The site on dehydrogenase/reductase SDR family member 6 posed a mixed chemical problem. A binder had to cover hydrophobic side chains on helices and strands while also accommodating polar backbone groups and charged loops. Nothing was assayed: all structures and effects on binding were predicted by a model.

Target sequence: MGRLDGKVIVLSAGAQGIGRAAAIAFAKEGAQVTATDINGEKLKELDGHPGIKTKVVDVTKKDQVEALAKEFDHVDVLFNVAGFVHHGSILDCEEADWDFTMNVNVRSMYLMSRAFLPKVTNHPARPFTPPDL

Starting binder, a 67-residue minibinder with two main helices: GMSKRERLRELIIEYLLQNGGFFTALYNQRRDDDDPDDDEKLGKEAVDHAVELSDYFEEKFKEIRES

Predicted complex (target, then binder):
């Protein structure tokens, strides 16, 4: 009897930190969790956890994100955890660091949200196909 | 008024803002990712967030579908 009982949740960066804590907490509340991360070795620490499936996914790669989304007919929550913060002043931030940060923080959310939005709207009791964007 | 396409586009932008990596990245700045007390607090916050997202977007998609 949990607050997320029966909910289907996909999240990025689930191998450690906030993402891992969230995946475990979601599963404790009854969710069916797919925890993704680029780090397969850390993801193995979640193998066998009740309510959690793991998938190695680089969320900055369109083909991997699209392949992941195809595994689902419906998703209740997409939790975009993946992110990176460059510690230091902007004067110390090289263009490559900035580009990496934008790719992980912004592009990845775009790719994930675009691929999964049709799955979020495809509720079994209330189907919805979004109009062409 | 706004078309269904325009309303859906605005809803996608809103989803990105509410569930974006910037907010999550701020949580990842915490000093001790392996502190069980921190993990439990973050987990409870994540559950609250997930419940709100599920409820909010379900309602918003229903509004677009029925308009």
């Amino acid at each position: 009897m949990g607050r997320l009982d029966g909910k289907v949740i996909v999240l990025s960066a689930g191998a450690q930190g906030i993402g891992r804590a969230a995946a475990i907490a979601f599963a404790k509340e009854g969710a069916q969790v797919t925890a993704t991360d680029i780090n397969g070795e850390k993801l193995k620490e979640l193998d066998g956890h009740p309510g959690i499936k793991t998938k190695v996914v680089d969320v900055t790669k369109k083909d991997q994100v699209e392949a992941l989304a195809k595994e689902f007919d419906h998703v209740d929550v997409l939790f975009n955890v993946a992110g990176f913060v460059h510690h230091g002043s902007i004067l110390d931030c090289e263009e490559a660091d900035w580009d990496f940060t934008m790719n992980v923080n912004v592009r990845s959310m775009y790719l994930m949200s675009r691929a999964f939005l049709p799955k979020v709207t495809n509720h079994p009791a209330r189907p919805f196909t979004p109009p062409d964007l | 008024g706004m078309s269904k396409r325009e309303r859906l586009r605005e809803l996608i932008i809103e989803y990105l803002l509410q569930n974006g990596g910037f907010f999550t990245a701020l949580y990842n700045q915490r000093r001790d990712d392996d502190d069980p007390d921190d993990d439990e607090k973050l987990g409870k916050e994540a559950v609250d967030h997930a419940v709100e997202l599920s409820d909010y977007f379900e309602e918003k998609f229903k509004e677009i579908r029925e308009s």

Each mutant was compared with the parent, the best design up to that point. Mutated residues belong to the binder, and the residues they touch belong to the target.

## Mutant 1

In p.Ile12Arg + p.Leu42Ile, the original Ile12 (helix 1) lay against target Leu117, and Leu42 (helix 2) against Ile18. When the pair was introduced, the predicted complex was tighter, and it became the parent. Arg12 kept Leu117 and added packing and a hydrogen bond to Thr121, while Ile42 touched both Ile18 and Ala21. Arginine's greasy stem and polar tip may suit this mixed patch, though either mutation could have helped.

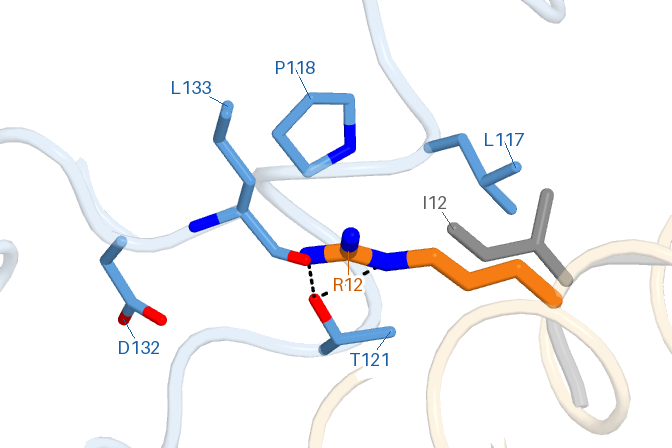
p.Ile12Arg near target Leu117, Pro118 and Thr121, with the old binder overlaid on the new pose (old side chain gray, new orange, target blue). Dashes in these pictures mark polar contacts in a single prediction; only those that persist from model to model count as bonds in the text.

## Mutant 2

p.Ala46Asp + p.Arg65Thr altered helix 2, where Ala46 nestled against target Ala22 and Phe26, and Arg65 touched the like-charged Arg126. With both installed, the binder was predicted to be far inferior. No reliable bound arrangement emerged. Burying a carboxylate against nonpolar residues was a plausible cause, but it was not tested alone.

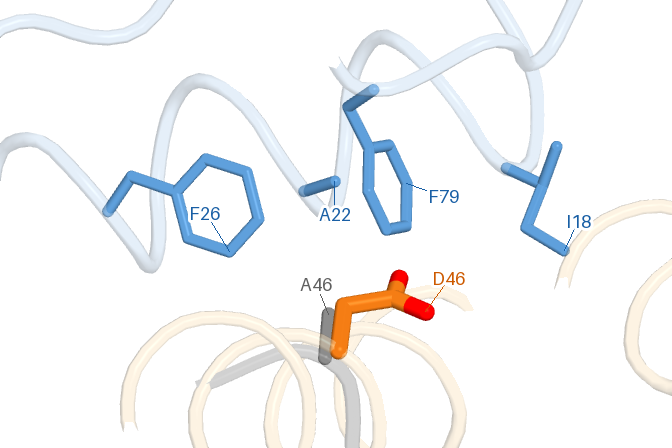
p.Ala46Asp with target Ala22, Phe26 and Phe79.

## Mutant 3

p.Tyr27Arg replaced a helix 1 ring that rested on target Ile18. In this variant, the modelled interaction was essentially preserved, and the parent stayed. Arg27 touched Ile18, Gly83 and Val85 and hydrogen-bonded to the Val81 backbone. These additions perhaps only offset the loss of the ring.

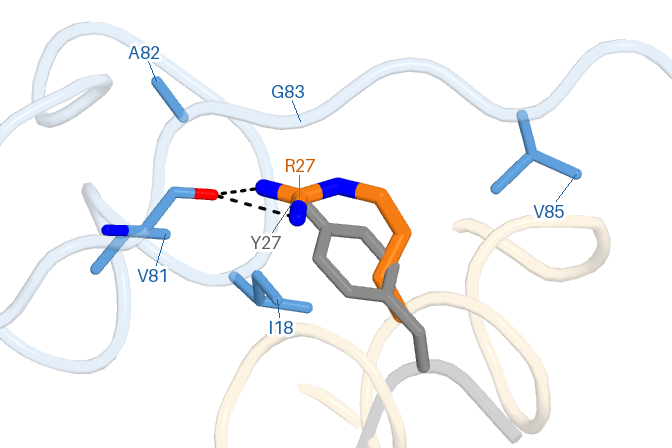
p.Tyr27Arg with target Ile18, Val81, Gly83 and Val85.

## Mutant 4

p.His49Phe + p.Lys62Arg changed two helix 2 residues: His49 touched target Phe79, and Lys62 had no stable partner. As a result of the pair, predicted affinity held, and neither mutation was retained. Phe49 made no lasting contact, and Arg62 sat near the positive Arg126, so neither offered an evident advantage.

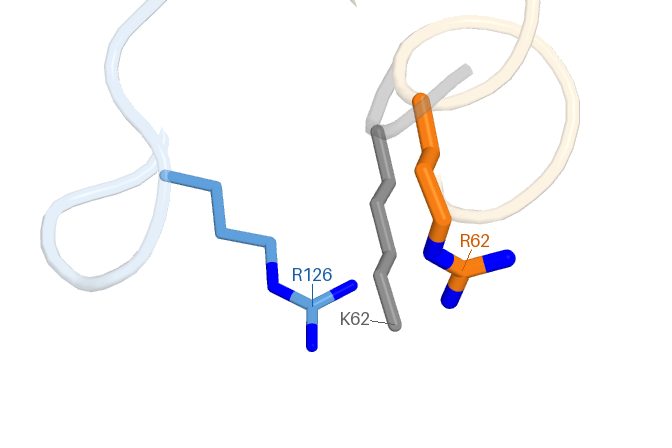
p.Lys62Arg with target Arg126.

## Mutant 5

In p.Phe23Ile + p.Tyr27Arg, both helix 1 rings had touched target Ile18, with Phe23 also contacting Phe79 and Val81. The pair made predicted binding stronger and was carried forward. Ile23 lay against Phe79 and Asn80, Arg27 hydrogen-bonded to the backbone of Val81 and Ala82, and binder Leu26 reached Ile18. Since p.Tyr27Arg alone had been neutral, the gain probably came from Ile23 or from the two fitting together.

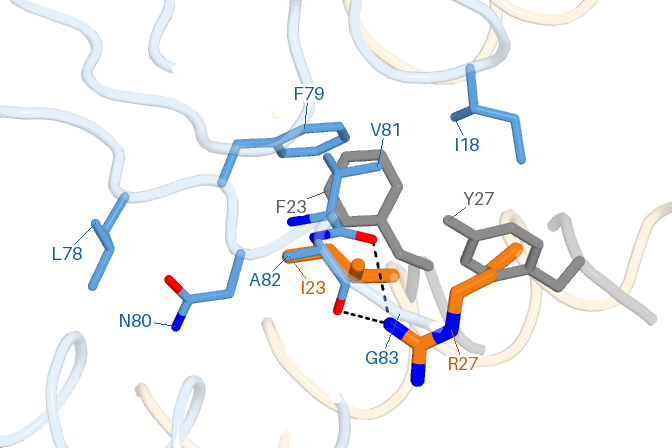
p.Phe23Ile + p.Tyr27Arg with target Ile18, Phe79, Asn80, Val81 and Ala82.

## Mutant 6

p.Ser54Ala removed a helix 2 hydroxyl that hydrogen-bonded to target Lys7. For binding, it was predicted to be detrimental and was dropped. Ala54 only grazed Asp76 and Val77, and two binder contacts with Phe128 disappeared. This charged edge may prefer a polar residue, although mutant 4 had lost the same hydrogen bond without penalty.

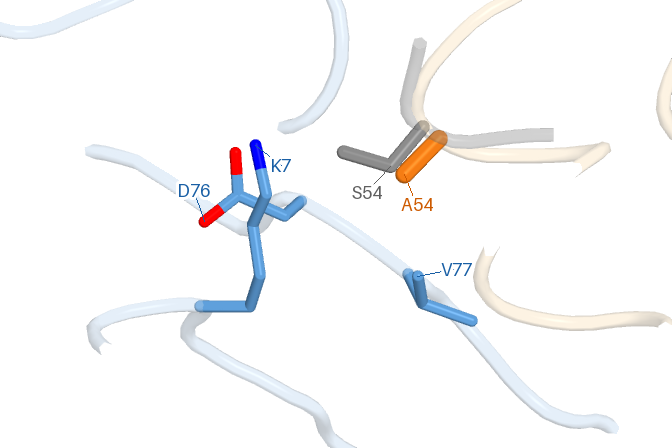
p.Ser54Ala with target Lys7, Asp76 and Val77.

## Mutant 7

p.Leu16Glu replaced a helix 1 leucine lying against target Ser113 and Leu117. When it was introduced, the computed complex was tighter, giving a new parent. Glu16 still leaned on Leu117 but gained no partner, so the contacts did not explain the improvement.

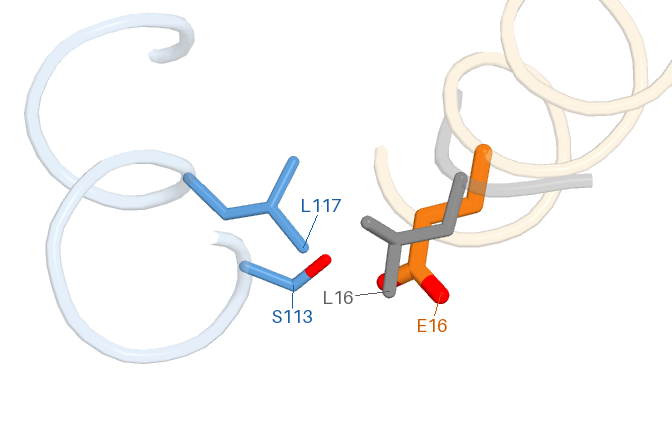
p.Leu16Glu with target Ser113 and Leu117.

## Mutant 8

p.Tyr15Trp + p.Ile23Val altered helix 1. Tyr15 hydrogen-bonded to the target backbone at Asp76 and Leu78 and touched Leu117 and Val120, while Ile23 contacted Phe79 and Asn80. With both installed, the binder was expected to be much inferior and was discarded. Trp15 packed against Leu78, Leu117 and Val120 but made neither hydrogen bond, and Val23 touched only Val81. Losing the hydroxyl probably mattered, though the shorter Val23 may have contributed.

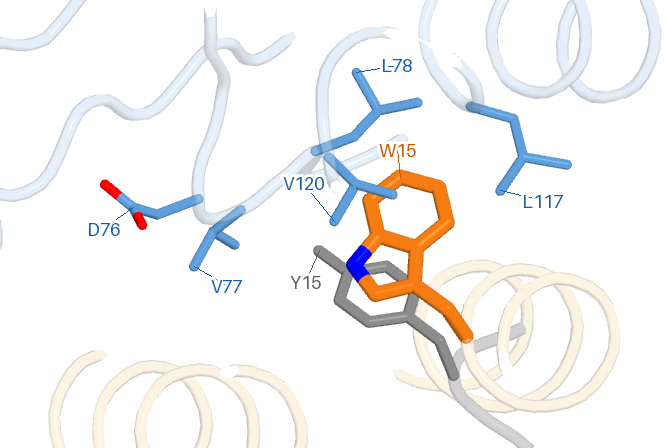
p.Tyr15Trp with target Asp76, Leu78, Leu117 and Val120.

## Mutant 9

In p.Leu8Tyr + p.Asp48Asn, the original Leu8 (helix 1) touched target Thr121 and Phe128, and Asp48 (helix 2) formed a salt bridge with Arg3. In this variant, the predicted interaction was weakened, so the parent stood. Tyr8 kept only Thr121, Asn48 reduced the salt bridge to a hydrogen bond, and binder Arg12 lost its bond to Thr121. Any of these losses could have been responsible.

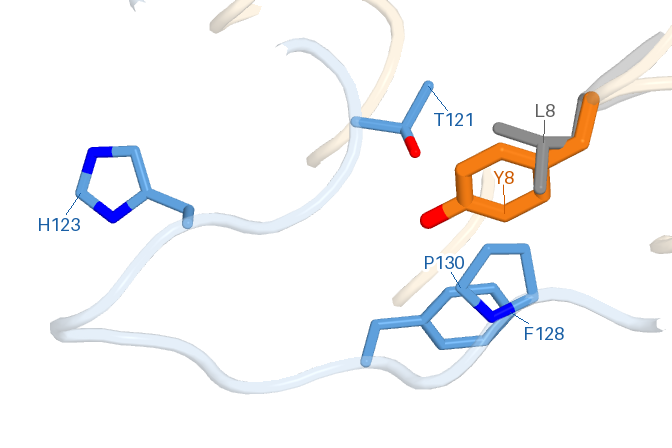
p.Leu8Tyr with target Thr121 and Phe128.

## Mutant 10

p.Tyr15His, on its own, replaced the tyrosine that bonded to the backbone of target Asp76 and Leu78. As a result, predicted affinity decreased sharply, and the mutation was rejected. His15 touched Val77, Leu78, Leu117 and Val120 but, like tryptophan, formed neither hydrogen bond. Packing alone apparently could not replace a hydroxyl held at the right distance from the backbone.

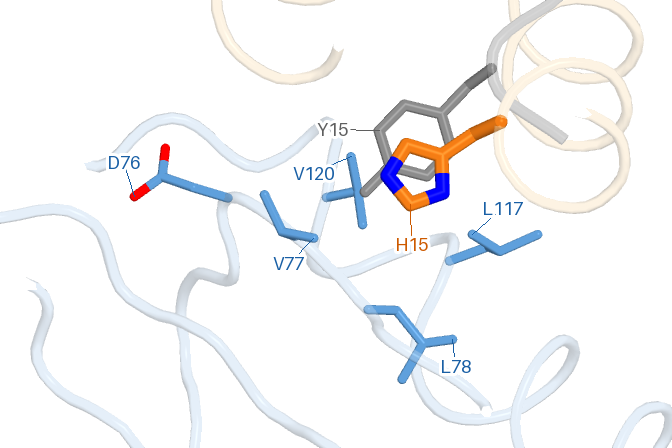
p.Tyr15His with target Asp76, Val77, Leu78, Leu117 and Val120.

## Mutant 11

p.Lys4Ile + p.Glu58Ile removed two charges. Lys4 (helix 1) touched target Phe128 and Asp132, and Glu58 (helix 2) paired with Lys7. The mutations made modelled binding far weaker and were not kept. Ile4 scarcely reached Phe128, and Ile58 rested on His123 without the salt bridge. Nonpolar side chains probably suited these charged surroundings poorly, though the two effects were not separated.

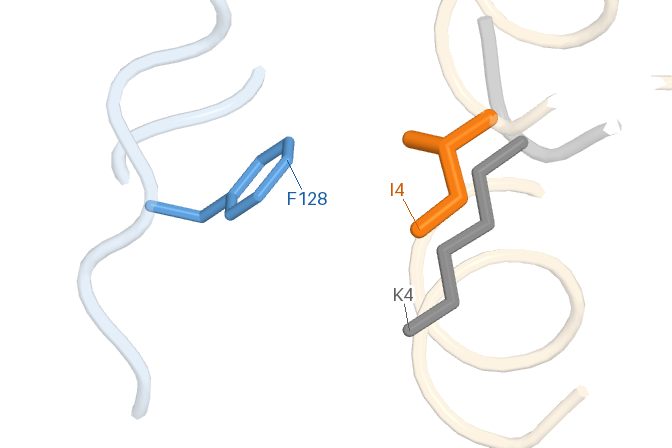
p.Lys4Ile with target Phe128, the old binder overlaid on the new pose.

## Mutant 12

In p.Arg12Leu + p.Ala50Val, the outgoing Arg12 packed against and hydrogen-bonded to target Thr121, and Ala50 (helix 2) sat against Leu4 and Phe26. For binding, the pair was predicted to be highly detrimental and was dropped. Leu12 touched only Leu117, Val50 added Val77 and Phe79, and the binder shifted, breaking both backbone bonds of its Tyr15. Valine may have wedged the surfaces apart, or the loss of arginine may have loosened helix 1.

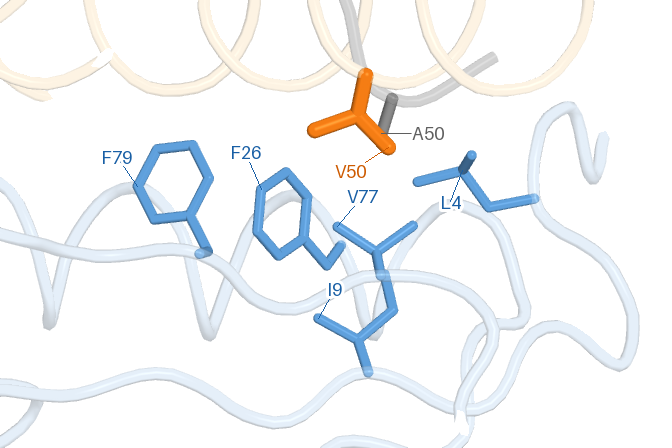
p.Ala50Val with target Leu4, Phe26, Val77 and Phe79.

## Mutant 13

p.Asn19Ser + p.Gly43Lys affected both helices: Asn19 hydrogen-bonded to the backbone of target Leu78, and Gly43 just brushed Ala21 and Ala25. When the pair was introduced, the predicted complex was much weaker, leaving the parent in place. Ser19 lost the bond, perhaps being too short. Lys43 pressed on both alanines while binder Asp39 and Ile42 left Ala21, suggesting crowding.

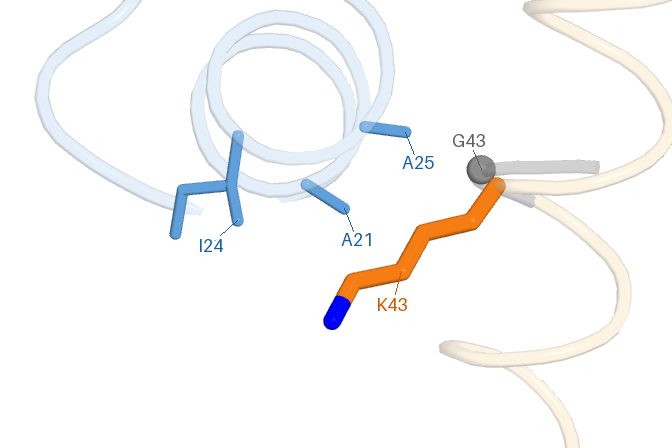
p.Gly43Lys with target Ala21 and Ala25.

## Mutant 14

In p.Arg5Tyr + p.Arg65Tyr, Arg5 (helix 1) had touched target Leu133, while Arg65 had no consistent partner by this stage. With both installed, the binder was predicted to be roughly equivalent and was not adopted. Tyr5 kept Leu133, and Tyr65 touched Arg126 and hydrogen-bonded to the Thr121 backbone. Contacts at these helix ends seemed to add little.

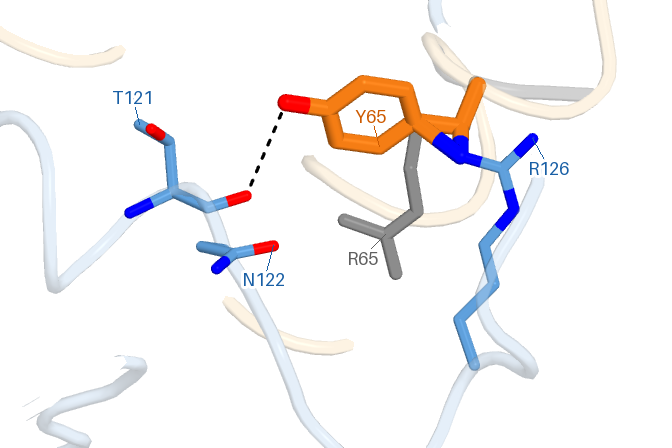
p.Arg65Tyr with target Thr121 and Arg126.

## Mutant 15

p.Phe61Thr + p.Lys62Arg altered helix 2, where Phe61 lay on target Val120 and Thr121, and Lys62 had no lasting contact. In this variant, the computed interaction was strengthened, and it became the parent. Thr61 kept Thr121, and Arg62 remained unengaged. Binder Leu11 gained Thr121, and Arg12 gained Leu117 and Pro118. Removing the ring may have let helix 1 settle closer, although p.Phe61Thr was never tested alone.

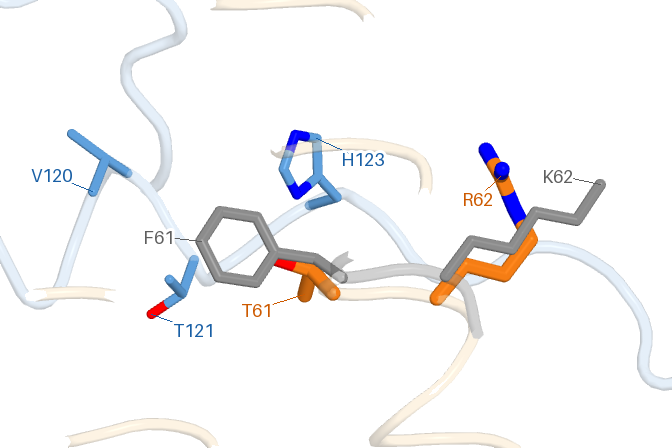
p.Phe61Thr + p.Lys62Arg with target Val120, Thr121 and His123.

## Mutant 16

In p.Asn19Asp + p.Leu53Met, the original Asn19 bonded to the backbone of target Leu78, and Leu53 (helix 2) touched Val77. As a result of the pair, expected affinity fell steeply, and the parent was kept. Asp19 only skimmed Leu78, Phe79 and Asn80, and Met53 found no stable partner. Aspartate lacks asparagine's amide donor, which could explain the broken bond, but Met53 may have shared the blame.

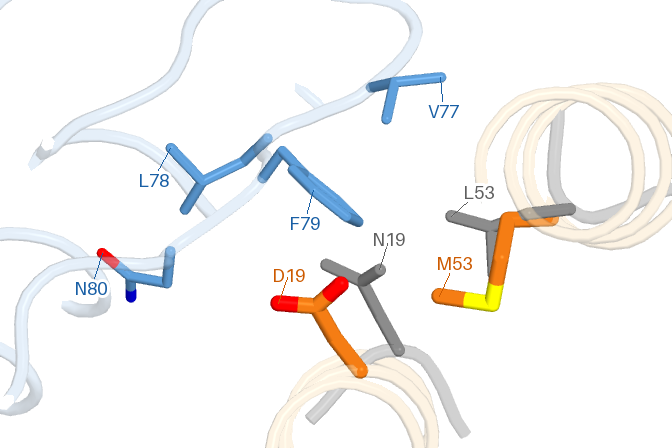
p.Asn19Asp + p.Leu53Met with target Val77, Leu78, Phe79 and Asn80.

## The resulting design

Mutant 15 was the overall best, with a confidently modelled interface and far better predicted binding than the start. It carried p.Ile12Arg + p.Leu16Glu + p.Phe23Ile + p.Tyr27Arg + p.Leu42Ile + p.Phe61Thr + p.Lys62Arg.

Final sequence: GMSKRERLRELRIEYELQNGGFITALRNQRRDDDDPDDDEKIGKEAVDHAVELSDYFEEKTREIRES

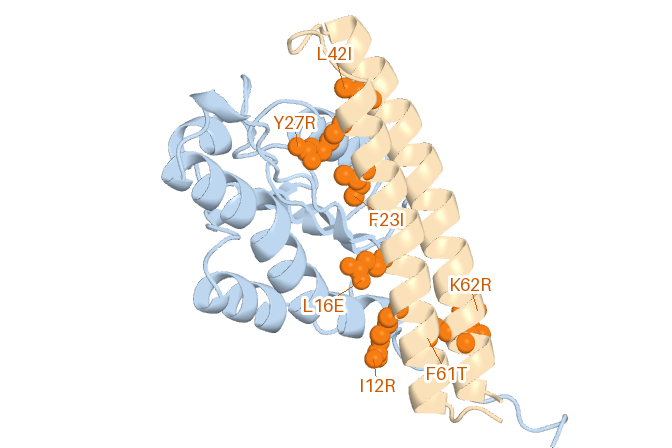
The final complex, with the target pale blue, the binder pale orange and side chains that differ from the start as orange spheres.

## What this target wants

On helix 1, the predictions favored precise hydrogen bonds to the target backbone, from Tyr15 to Asp76 and Leu78 and from Asn19 to Leu78. Every mutant altering either position fared much worse, though only Tyr15 was tested alone. Beside target Leu117, they favored long side chains with polar tips: Arg12 and Glu16, which bonded to target Thr121 and Ser113 in the final model. Binder Ile23, accompanied by Arg27, suited the region around target Phe79.

On helix 2, the favored designs kept small alanines at 46 and 50 against target Phe26, glycine at 43, and aliphatic Ile42 and Val47 on the neighboring hydrophobic surface. Around this core they held a polar Ser54, a compact Thr61, and acids at 48, 55 and 58 facing target Arg3 and Lys7.

The predictions, many from paired mutations, argued against adding bulk or charge at the small core positions, removing those salt bridges, or trading backbone hydrogen bonds for extra packing.